Edits to a Minibinder against a MoaD/ThiS Family Protein

The target was a MoaD/ThiS family protein from Xanthomonadaceae, possibly one domain of a longer chain: MDRKEDGAAASAPSLADVVVLIPSGLRRFTGQAGSVDVQAETVGQALRLISDQYPLLRTQMFAGDQQLRRFINVFLNSKDIRFLQQEQTPLRPQDVITILPAIAGG
The starting binder was a 79-residue minibinder: PLRQLIKIAIEFLREKSREYRPEAEEIAREFKDAIEKDDEKKLIKLAKRLIDILEKIGSEDEFGKFLVKEMREAIRENA

The two are predicted to dock like this:
Amino acid sequence: MDRKEDGAAASAPSLADVVVLIPSGLRRFTGQAGSVDVQAETVGQALRLISDQYPLLRTQMFAGDQQLRRFINVFLNSKDIRFLQQEQTPLRPQDVITILPAIAGG
Amino acid sequence: PLRQLIKIAIEFLREKSREYRPEAEEIAREFKDAIEKDDEKKLIKLAKRLIDILEKIGSEDEFGKFLVKEMREAIRENA
């Protein structure tokens, strides 16, 4: 039992246990892990945690200044975060984040 | 990752297709039961049903294509 309870106290316990799905084409950069569990408040925090944990994956996802490469799309559950709040999109427990390199041509 | 792929595929189907929403709900119930029973054969069957539906609905939707691709790969790995 923690101390209680201000209106702002909800933000402190708002860390969510979520899963980041690693597409098959990127799994060589996560030691073949197909998913990674992380605890984070926002999509951006989750991506940073993953990139800190897997430096080789970081180089595939980000340009050198912490900007996602333009061909990397990120989905929260079934929705592209570009139509939500981008990296500031809040997470809820059991959310699934998907890293999707854009598929060229088709 | 098959279990998580099925989960988000069900959610995608619920949002993307009113026509298939009743089937998505049926799959969701069967998925919950398969998870509780650790029934891998049932999970594979559900993934195959989702692949079939997604291919009928969203051949142009990049996320739908991604789900189909990744579920097929996961099925191959578990078959």
């Amino acid at each position: 039992m923690d101390r209680k309870e201000d209106g702002a106290a909800a933000s402190a316990p708002s860390l969510a246990d979520v899963v980041v799905l690693i597409p098959s084409g990127l799994r060589r950069f996560t030691g073949q892990a197909g998913s990674v569990d992380v605890q984070a408040e926002t999509v951006g925090q989750a991506l940073r945690l993953i990139s800190d944990q897997y430096p080789l994956l970081r180089t595939q996802m980000f340009a050198g200044d912490q900007q996602l490469r333009r061909f990397i799309n990120v989905f929260l559950n079934s929705k592209d975060i570009r139509f939500l709040q981008q990296e500031q999109t809040p997470l809820r427990p059991q959310d699934v984040i998907t890293i999707l390199p854009a598929i060229a041509g088709g | 990752p098959l279990r998580q792929l099925i989960k988000i595929a069900i959610e995608f189907l619920r949002e993307k297709s009113r026509e298939y929403r009743p089937e998505a709900e049926e799959i969701a119930r069967e998925f919950k039961d398969a998870i509780e029973k650790d029934d891998e054969k049932k999970l594979i069957k559900l993934a195959k049903r989702l692949i079939d539906i997604l291919e009928k609905i969203g051949s142009e939707d990049e996320f739908g294509k991604f789900l189909v691709k990744e579920m097929r790969e996961a099925i191959r790995e578990n078959a």
All structures here were computer predictions, and each edit was judged from those predicted complexes, not from any measurement.

The first design carried the edit Ile8Ser in helix 1 of the binder, and its predicted affinity fell sharply, so the starting binder remained the incumbent. Ile8 had lain against the target's Asn77, in a loop, and Val96, on a strand. With serine there, the model no longer placed the side chain reliably against the target. A likely reason is that serine, small and polar, offers little to an apolar neighbour such as Val96.

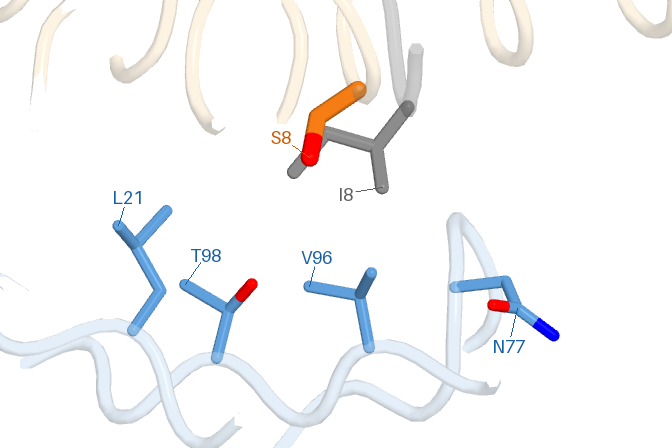
Ile8Ser in close-up, with the old side chain in gray, the new one in orange and the target's Leu21, Asn77, Val96 and Thr98 in blue. The close-ups each come from a single predicted structure, whose polar contacts are dashed; the discussion ignores those that don't recur across predictions.

The next design replaced the binder's first residue, in the loop before helix 1, by the edit Pro1Ile. It underperformed the incumbent in silico by a wide margin and was not carried forward. Pro1 had rested on the target's Gly34, a loop residue. Ile1 kept that contact and added one with Leu21 on a neighbouring strand, but the binder's Leu5 lost its own contact with Leu21. The new side chain may simply have displaced an old one, though the contacts do not account for so large a loss.

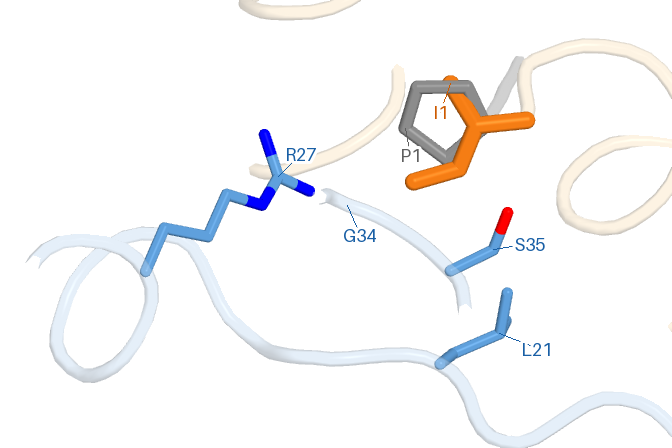
Pro1Ile in close-up, with the target's Leu21, Arg27, Gly34 and Ser35.

Phe66Arg, in helix 4 of the binder, came next, and the design was predicted to bind far more weakly than the incumbent, which stayed in place. Phe66 had covered the target's Pro23, Thr98 and Leu100, a largely apolar patch. Arg66 had no dependable position in the model. The probable cause is charge: arginine is costly to bury against such a surface, and no acidic partner was seen for it.

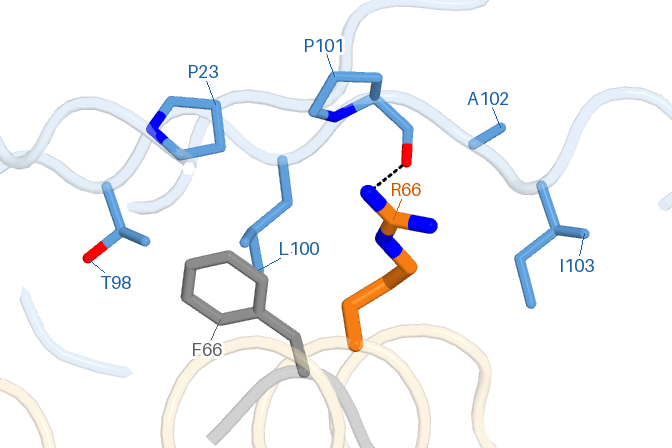
Phe66Arg in close-up, with the target's Pro23, Thr98, Leu100, Pro101, Ala102 and Ile103.

Position 8 was then edited again, this time to a larger side chain, Ile8Phe. The predicted effect was strongly negative, and the incumbent was kept. Isoleucine's contacts with the target's Asn77 and Val96 were not replaced by any that the model placed with confidence. Since phenylalanine is amply apolar, lack of greasiness cannot be the fault here; its bulk probably is, which suggests a site of limited size.

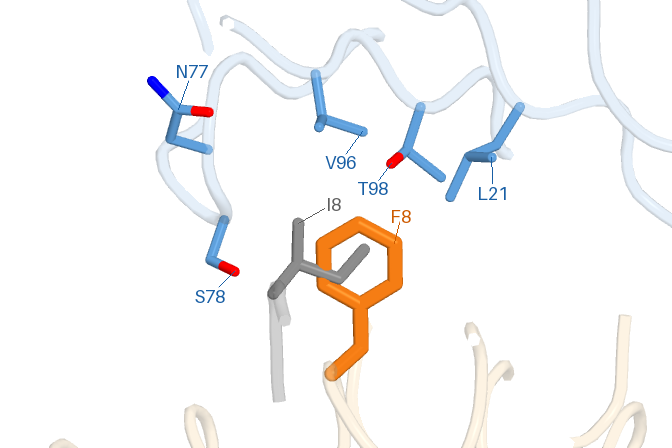
Ile8Phe in close-up, with the target's Leu21, Asn77, Ser78, Val96 and Thr98.

In the following design, Glu70Phe in helix 4 of the binder brought a predicted loss, a plain one, and the incumbent again stood. Glu70 had touched the target's Pro23, hydrogen-bonded to both the side chain and the backbone of Ser24, and formed a salt bridge with Arg27. Phe70 instead lay on Leu21, Ile22 and Pro23, and the hydrogen bond from the binder's Lys69 to Ser24 disappeared too. The added apolar contact apparently did not repay the lost polar ones, as phenylalanine can neither pair with a positive charge nor hydrogen-bond through its side chain.

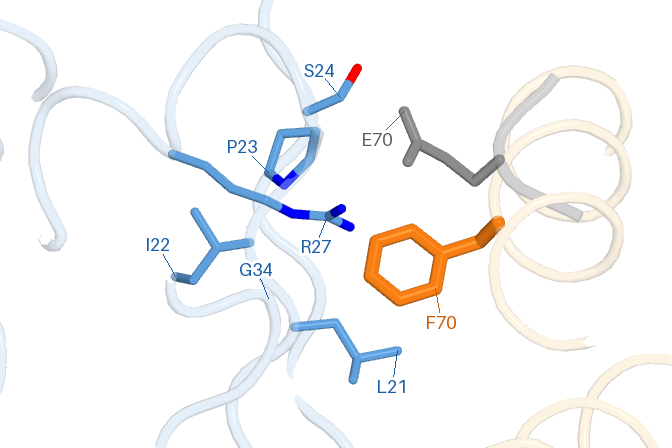
Glu70Phe in close-up, with the target's Leu21, Ile22, Pro23, Ser24, Arg27 and Gly34.

Phe63Ile, also in helix 4, was tried next, and predicted affinity dropped steeply; the design was set aside. Phe63 had sat against the target's strand residues Phe75 and Thr98 and the loop residue Ser78. No trustworthy placement was found for Ile63. Isoleucine is still apolar, so the loss more likely reflects its smaller size and missing aromatic ring.

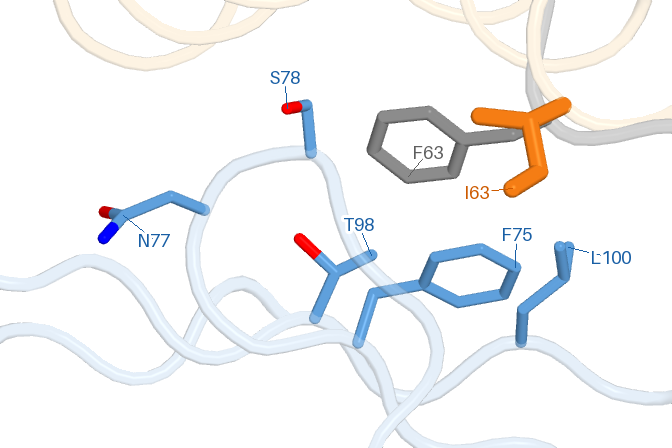
Phe63Ile in close-up, with the variant laid onto the earlier design's pose and the target's Phe75, Asn77, Ser78, Thr98 and Leu100 shown.

Four edits were then made together, Glu15Phe/Glu62Ser/Phe66Met/Glu77Ala, and the design was predicted to bind more weakly than the incumbent, which was retained. Phe15 gave up the hydrogen bond that Glu15 had made to the target's Ser78, and Met66 came only near Leu100 and Pro101. Ser62 gained contacts with Ile103 and Ala104, including a hydrogen bond to the backbone of Ala104, whereas Ala77 touched nothing steadily. The binder also shifted on the target, and Lys7 lost its hydrogen bond to the backbone of Gln94. With so much moving at once, the loss cannot be assigned to any one edit.

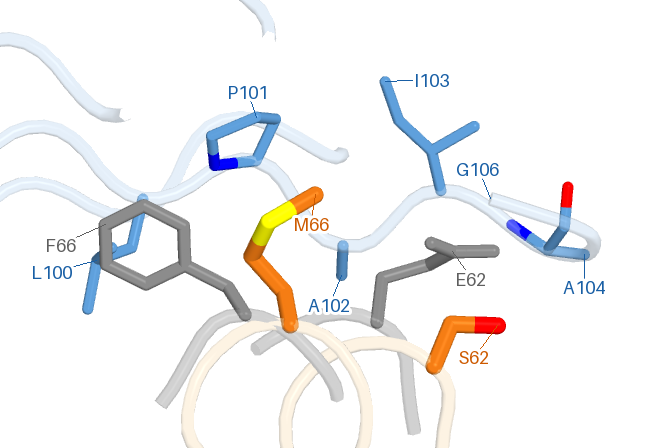
Phe66Met and Glu62Ser in close-up, with the old binder laid onto the new pose and the target's Leu100, Pro101, Ala102, Ile103, Ala104 and Gly106 shown.

The next design carried a single edit in helix 1, Gln4Tyr. It outperformed the incumbent in silico and became the new incumbent. Gln4 had already touched the target's strand residues Val19 and Leu21; Tyr4 kept both and reached Ser35 on another part of the sheet. Tyrosine's larger aromatic surface probably suits these apolar side chains better than glutamine's polar amide.

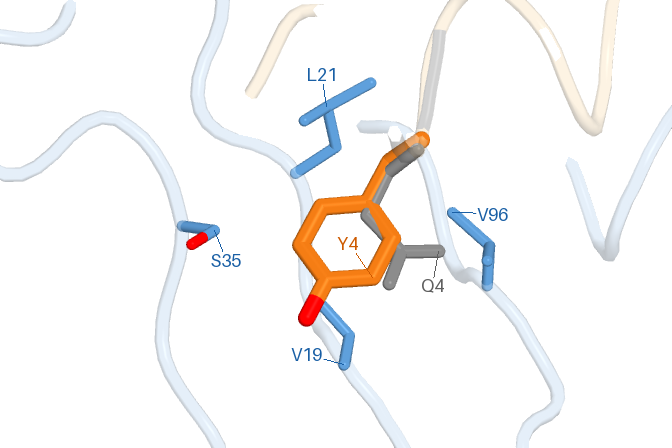
Gln4Tyr in close-up, with the target's Val19, Leu21, Ser35 and Val96.

On this Tyr4 background, Ile8Val/Glu15Gln/Glu70Lys/Glu77Lys were combined, and the result was a large predicted loss, so the incumbent did not change. None of the four new side chains was placed reliably. Before the edits, Glu70 had hydrogen-bonded to the target's Ser24, and Glu77 had formed a salt bridge with Arg27. Two lysines near that arginine would be expected to repel it, but the separate shares of the four edits remain unknown.

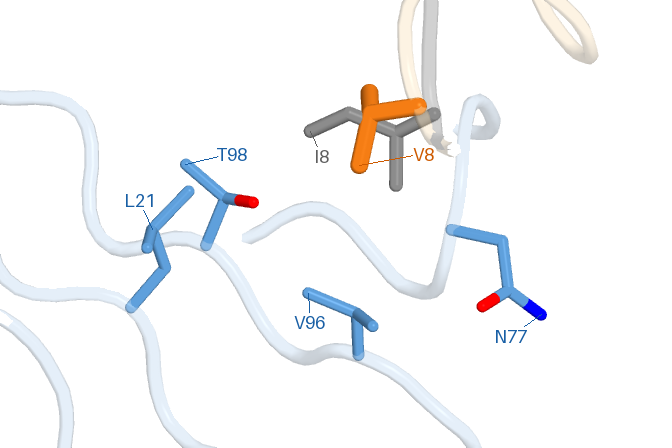
Ile8Val in close-up, with the variant laid onto the earlier design's pose and the target's Leu21, Asn77, Val96 and Thr98 shown.

Ile75Val, in helix 4 of the binder, left predicted affinity about where it was, and the incumbent was kept. Neither side chain had a steady contact with the target, which fits so small a response to the removal of one carbon. The contact between the binder's Tyr4 and the target's Leu21 did drop out of the model, without a visible predicted cost.

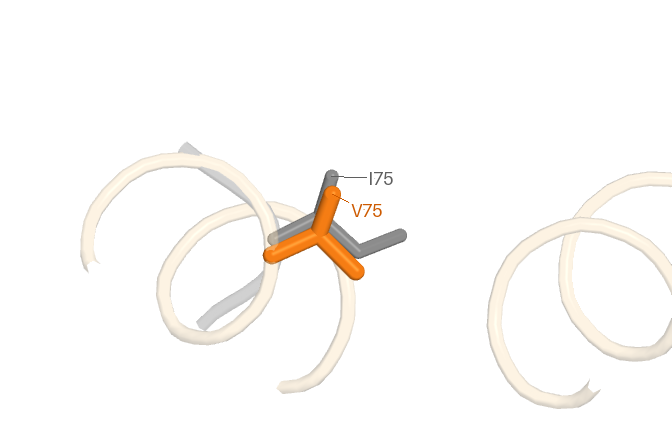
Ile75Val in close-up, with no target residue close enough to be drawn.

Position 63 was revisited with Phe63His, and the design fell far behind the incumbent in predicted binding; it was not adopted. His63 still lay against the target's Phe75 and Ser78 but lost Thr98. Histidine keeps an aromatic ring, yet a smaller and more polar one, so a ring alone seems not to be enough here. Together with the isoleucine result, this points to a need for a ring that is both large and apolar.

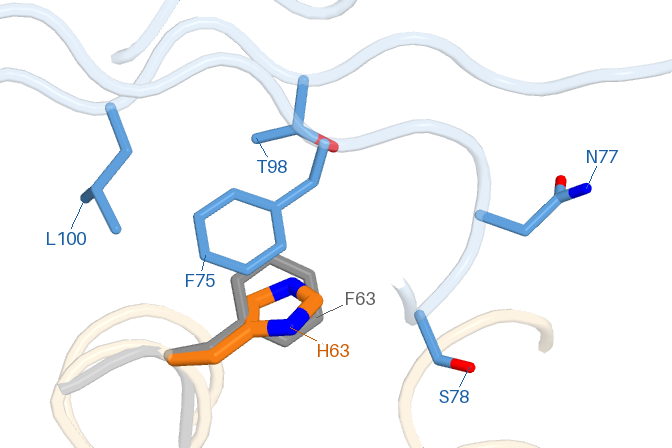
Phe63His in close-up, with the target's Phe75, Asn77, Ser78, Thr98 and Leu100.

The next design joined Asp33Glu/Ile35Leu in helix 2, Glu73Tyr in helix 4 and Ala79Gln in the terminal loop. A predicted gain followed, and the design became the incumbent. Only position 73 met the target: Glu73 had hydrogen-bonded to Ser24, in a helix, and Tyr73 packed against that same residue instead. The other three positions had no steady contact before or after. Tyrosine's broader surface may have helped, but no variant separated the four edits, so the gain belongs to the set.

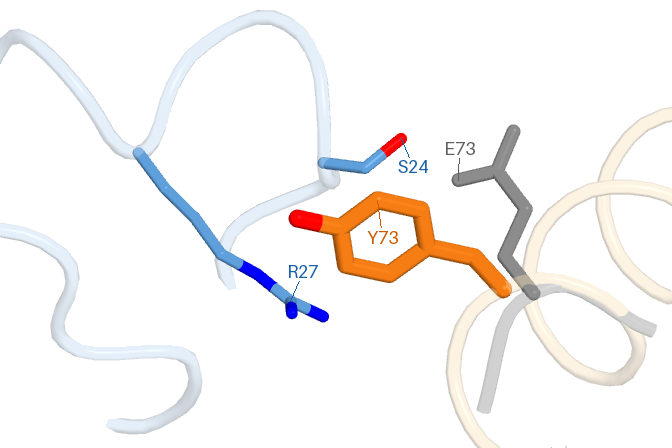
Glu73Tyr in close-up, with the target's Ser24 and Arg27.

Lys7His, in helix 1, was predicted to weaken binding, and the incumbent held. The side chain of Lys7 had hydrogen-bonded to the backbone of the target's Gln94, in a loop. His7 came only loosely near Gln94 and Val96 and made no such bond. Histidine is shorter than lysine and usually uncharged at neutral pH, which may be why it was a poor substitute.

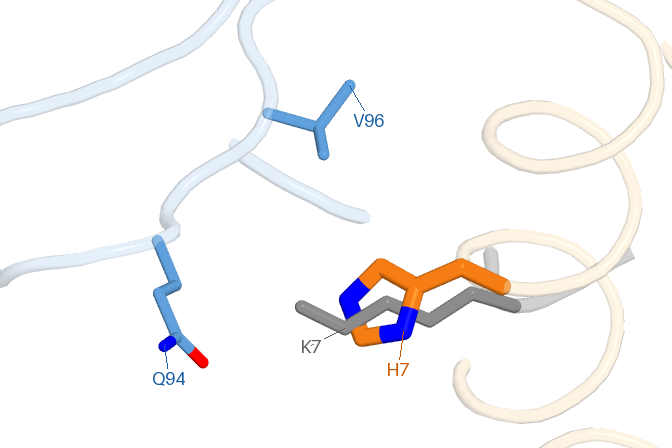
Lys7His in close-up, with the target's Gln94 and Val96.

With Glu15Asp, also in helix 1, the predicted affinity was essentially unchanged, and the incumbent was not replaced. Glu15 had hydrogen-bonded to the target's Ser78, whereas Asp15 formed a salt bridge with the adjacent Lys79. Both side chains carry a negative charge, and one polar contact seems to have stood in for the other.

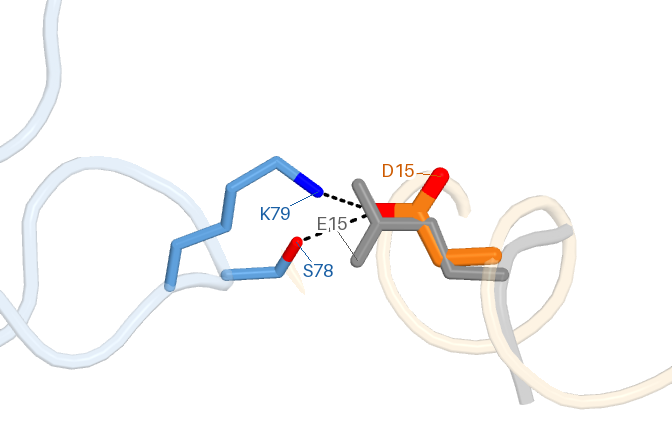
Glu15Asp in close-up, with the target's Ser78 and Lys79.

Glu40Ile, in helix 3 of the binder, was the next edit. Predicted affinity rose, and the design was taken forward as the incumbent. Neither Glu40 nor Ile40 had a steady contact with the target, so the interface does not explain the gain. An effect within the binder itself is possible, but nothing in the contacts shows one.

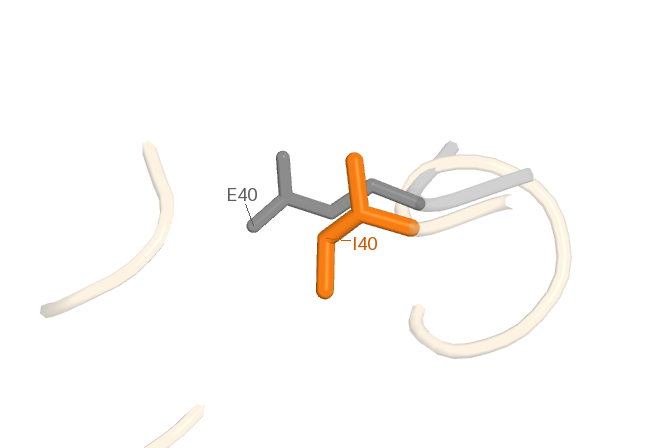
Glu40Ile in close-up, with no target residue close enough to be drawn.

Position 4 was then edited once more, by Tyr4Arg, and the predicted effect was strongly negative, leaving the incumbent as it was. In that incumbent, Tyr4 touched the target's Val19, Leu21, Ser35 and Val96; Arg4 kept only Val19. The contact of Pro1 with Gly34 and the hydrogen bond of Glu15 to Ser78 were lost as well. A positive charge is probably ill-suited to this mostly apolar strand surface.

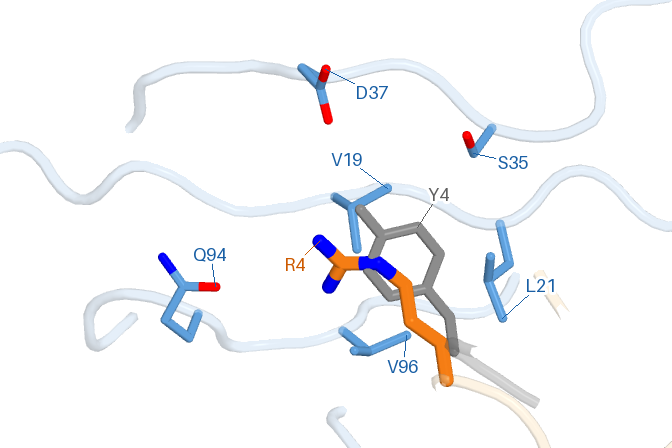
Tyr4Arg in close-up, with the target's Val19, Leu21, Ser35, Asp37, Gln94 and Val96.

Another combined design carried Pro1Asp/Glu15Asp/Phe66Met/Tyr73Phe and was predicted to bind much more weakly than the incumbent, which was kept. Asp1 lost the contact with the target's Gly34, Met66 held Thr98 and Leu100 but not Pro23, and Phe73 no longer met Ser24 or Arg27. Asp15 kept the hydrogen bond to Ser78 and paired with Lys79. Glu15Asp had been neutral when tried alone, so the loss probably came from the other edits, though which of them mattered is unresolved.

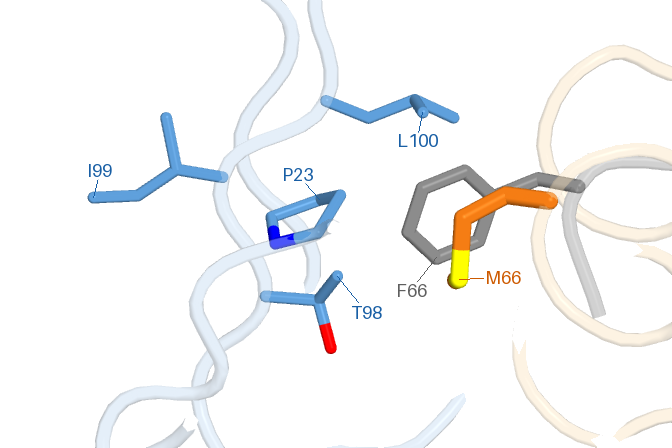
Phe66Met in close-up, with the target's Pro23, Thr98, Ile99 and Leu100.

No later design displaced the incumbent that carried Glu40Ile, which was therefore the best of the series and was predicted to bind far more tightly than the starting binder. It combined Gln4Tyr, Asp33Glu/Ile35Leu/Glu73Tyr/Ala79Gln and Glu40Ile: PLRYLIKIAIEFLREKSREYRPEAEEIAREFKEALEKDDIKKLIKLAKRLIDILEKIGSEDEFGKFLVKEMRYAIRENQ

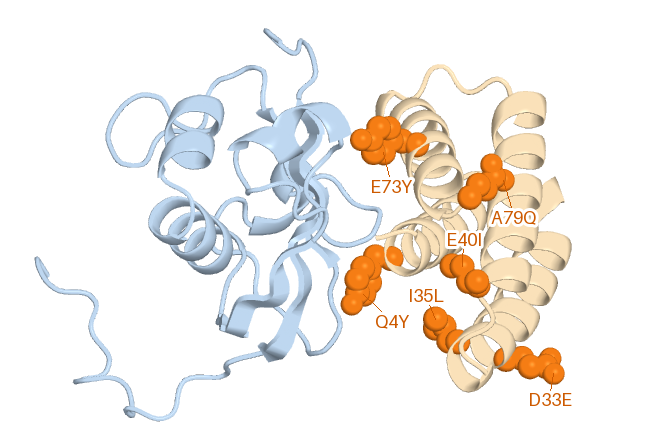
The whole final complex, with the target in pale blue, the binder in pale orange and the side chains that differ from the start as orange spheres.

Taken together, the predictions favored a binder that lays two helices, 1 and 4, across the target's strands and adjoining loops. Position 4 favored a large aromatic, with tyrosine ahead of glutamine and far ahead of arginine, against Val19, Leu21, Ser35 and Val96. Position 8 favored isoleucine beside Asn77 and Val96; serine and phenylalanine both failed in the models, while valine was seen only among other edits. Position 63 called for phenylalanine against Phe75, Ser78 and Thr98. Position 66 also favored phenylalanine over Pro23, Thr98 and Leu100: arginine was clearly disfavored, and methionine appeared only in combinations that lost.

Around these apolar contacts, the predictions favored matched polar ones. Lysine suited position 7, where it could reach the backbone of Gln94, and an acid suited position 15, near Ser78 and Lys79. Glutamate was preferred to phenylalanine at position 70, where it met Ser24 and Arg27. Glutamate at position 77 also paired with Arg27, but its replacements were never tested alone. Tyrosine at position 73 remains a promising but unisolated choice, and proline at position 1 was better left than changed to isoleucine. What the predictions advise against is charge on the apolar strand surface, a poorly sized side chain at position 8, and the loss of acidic partners near Arg27.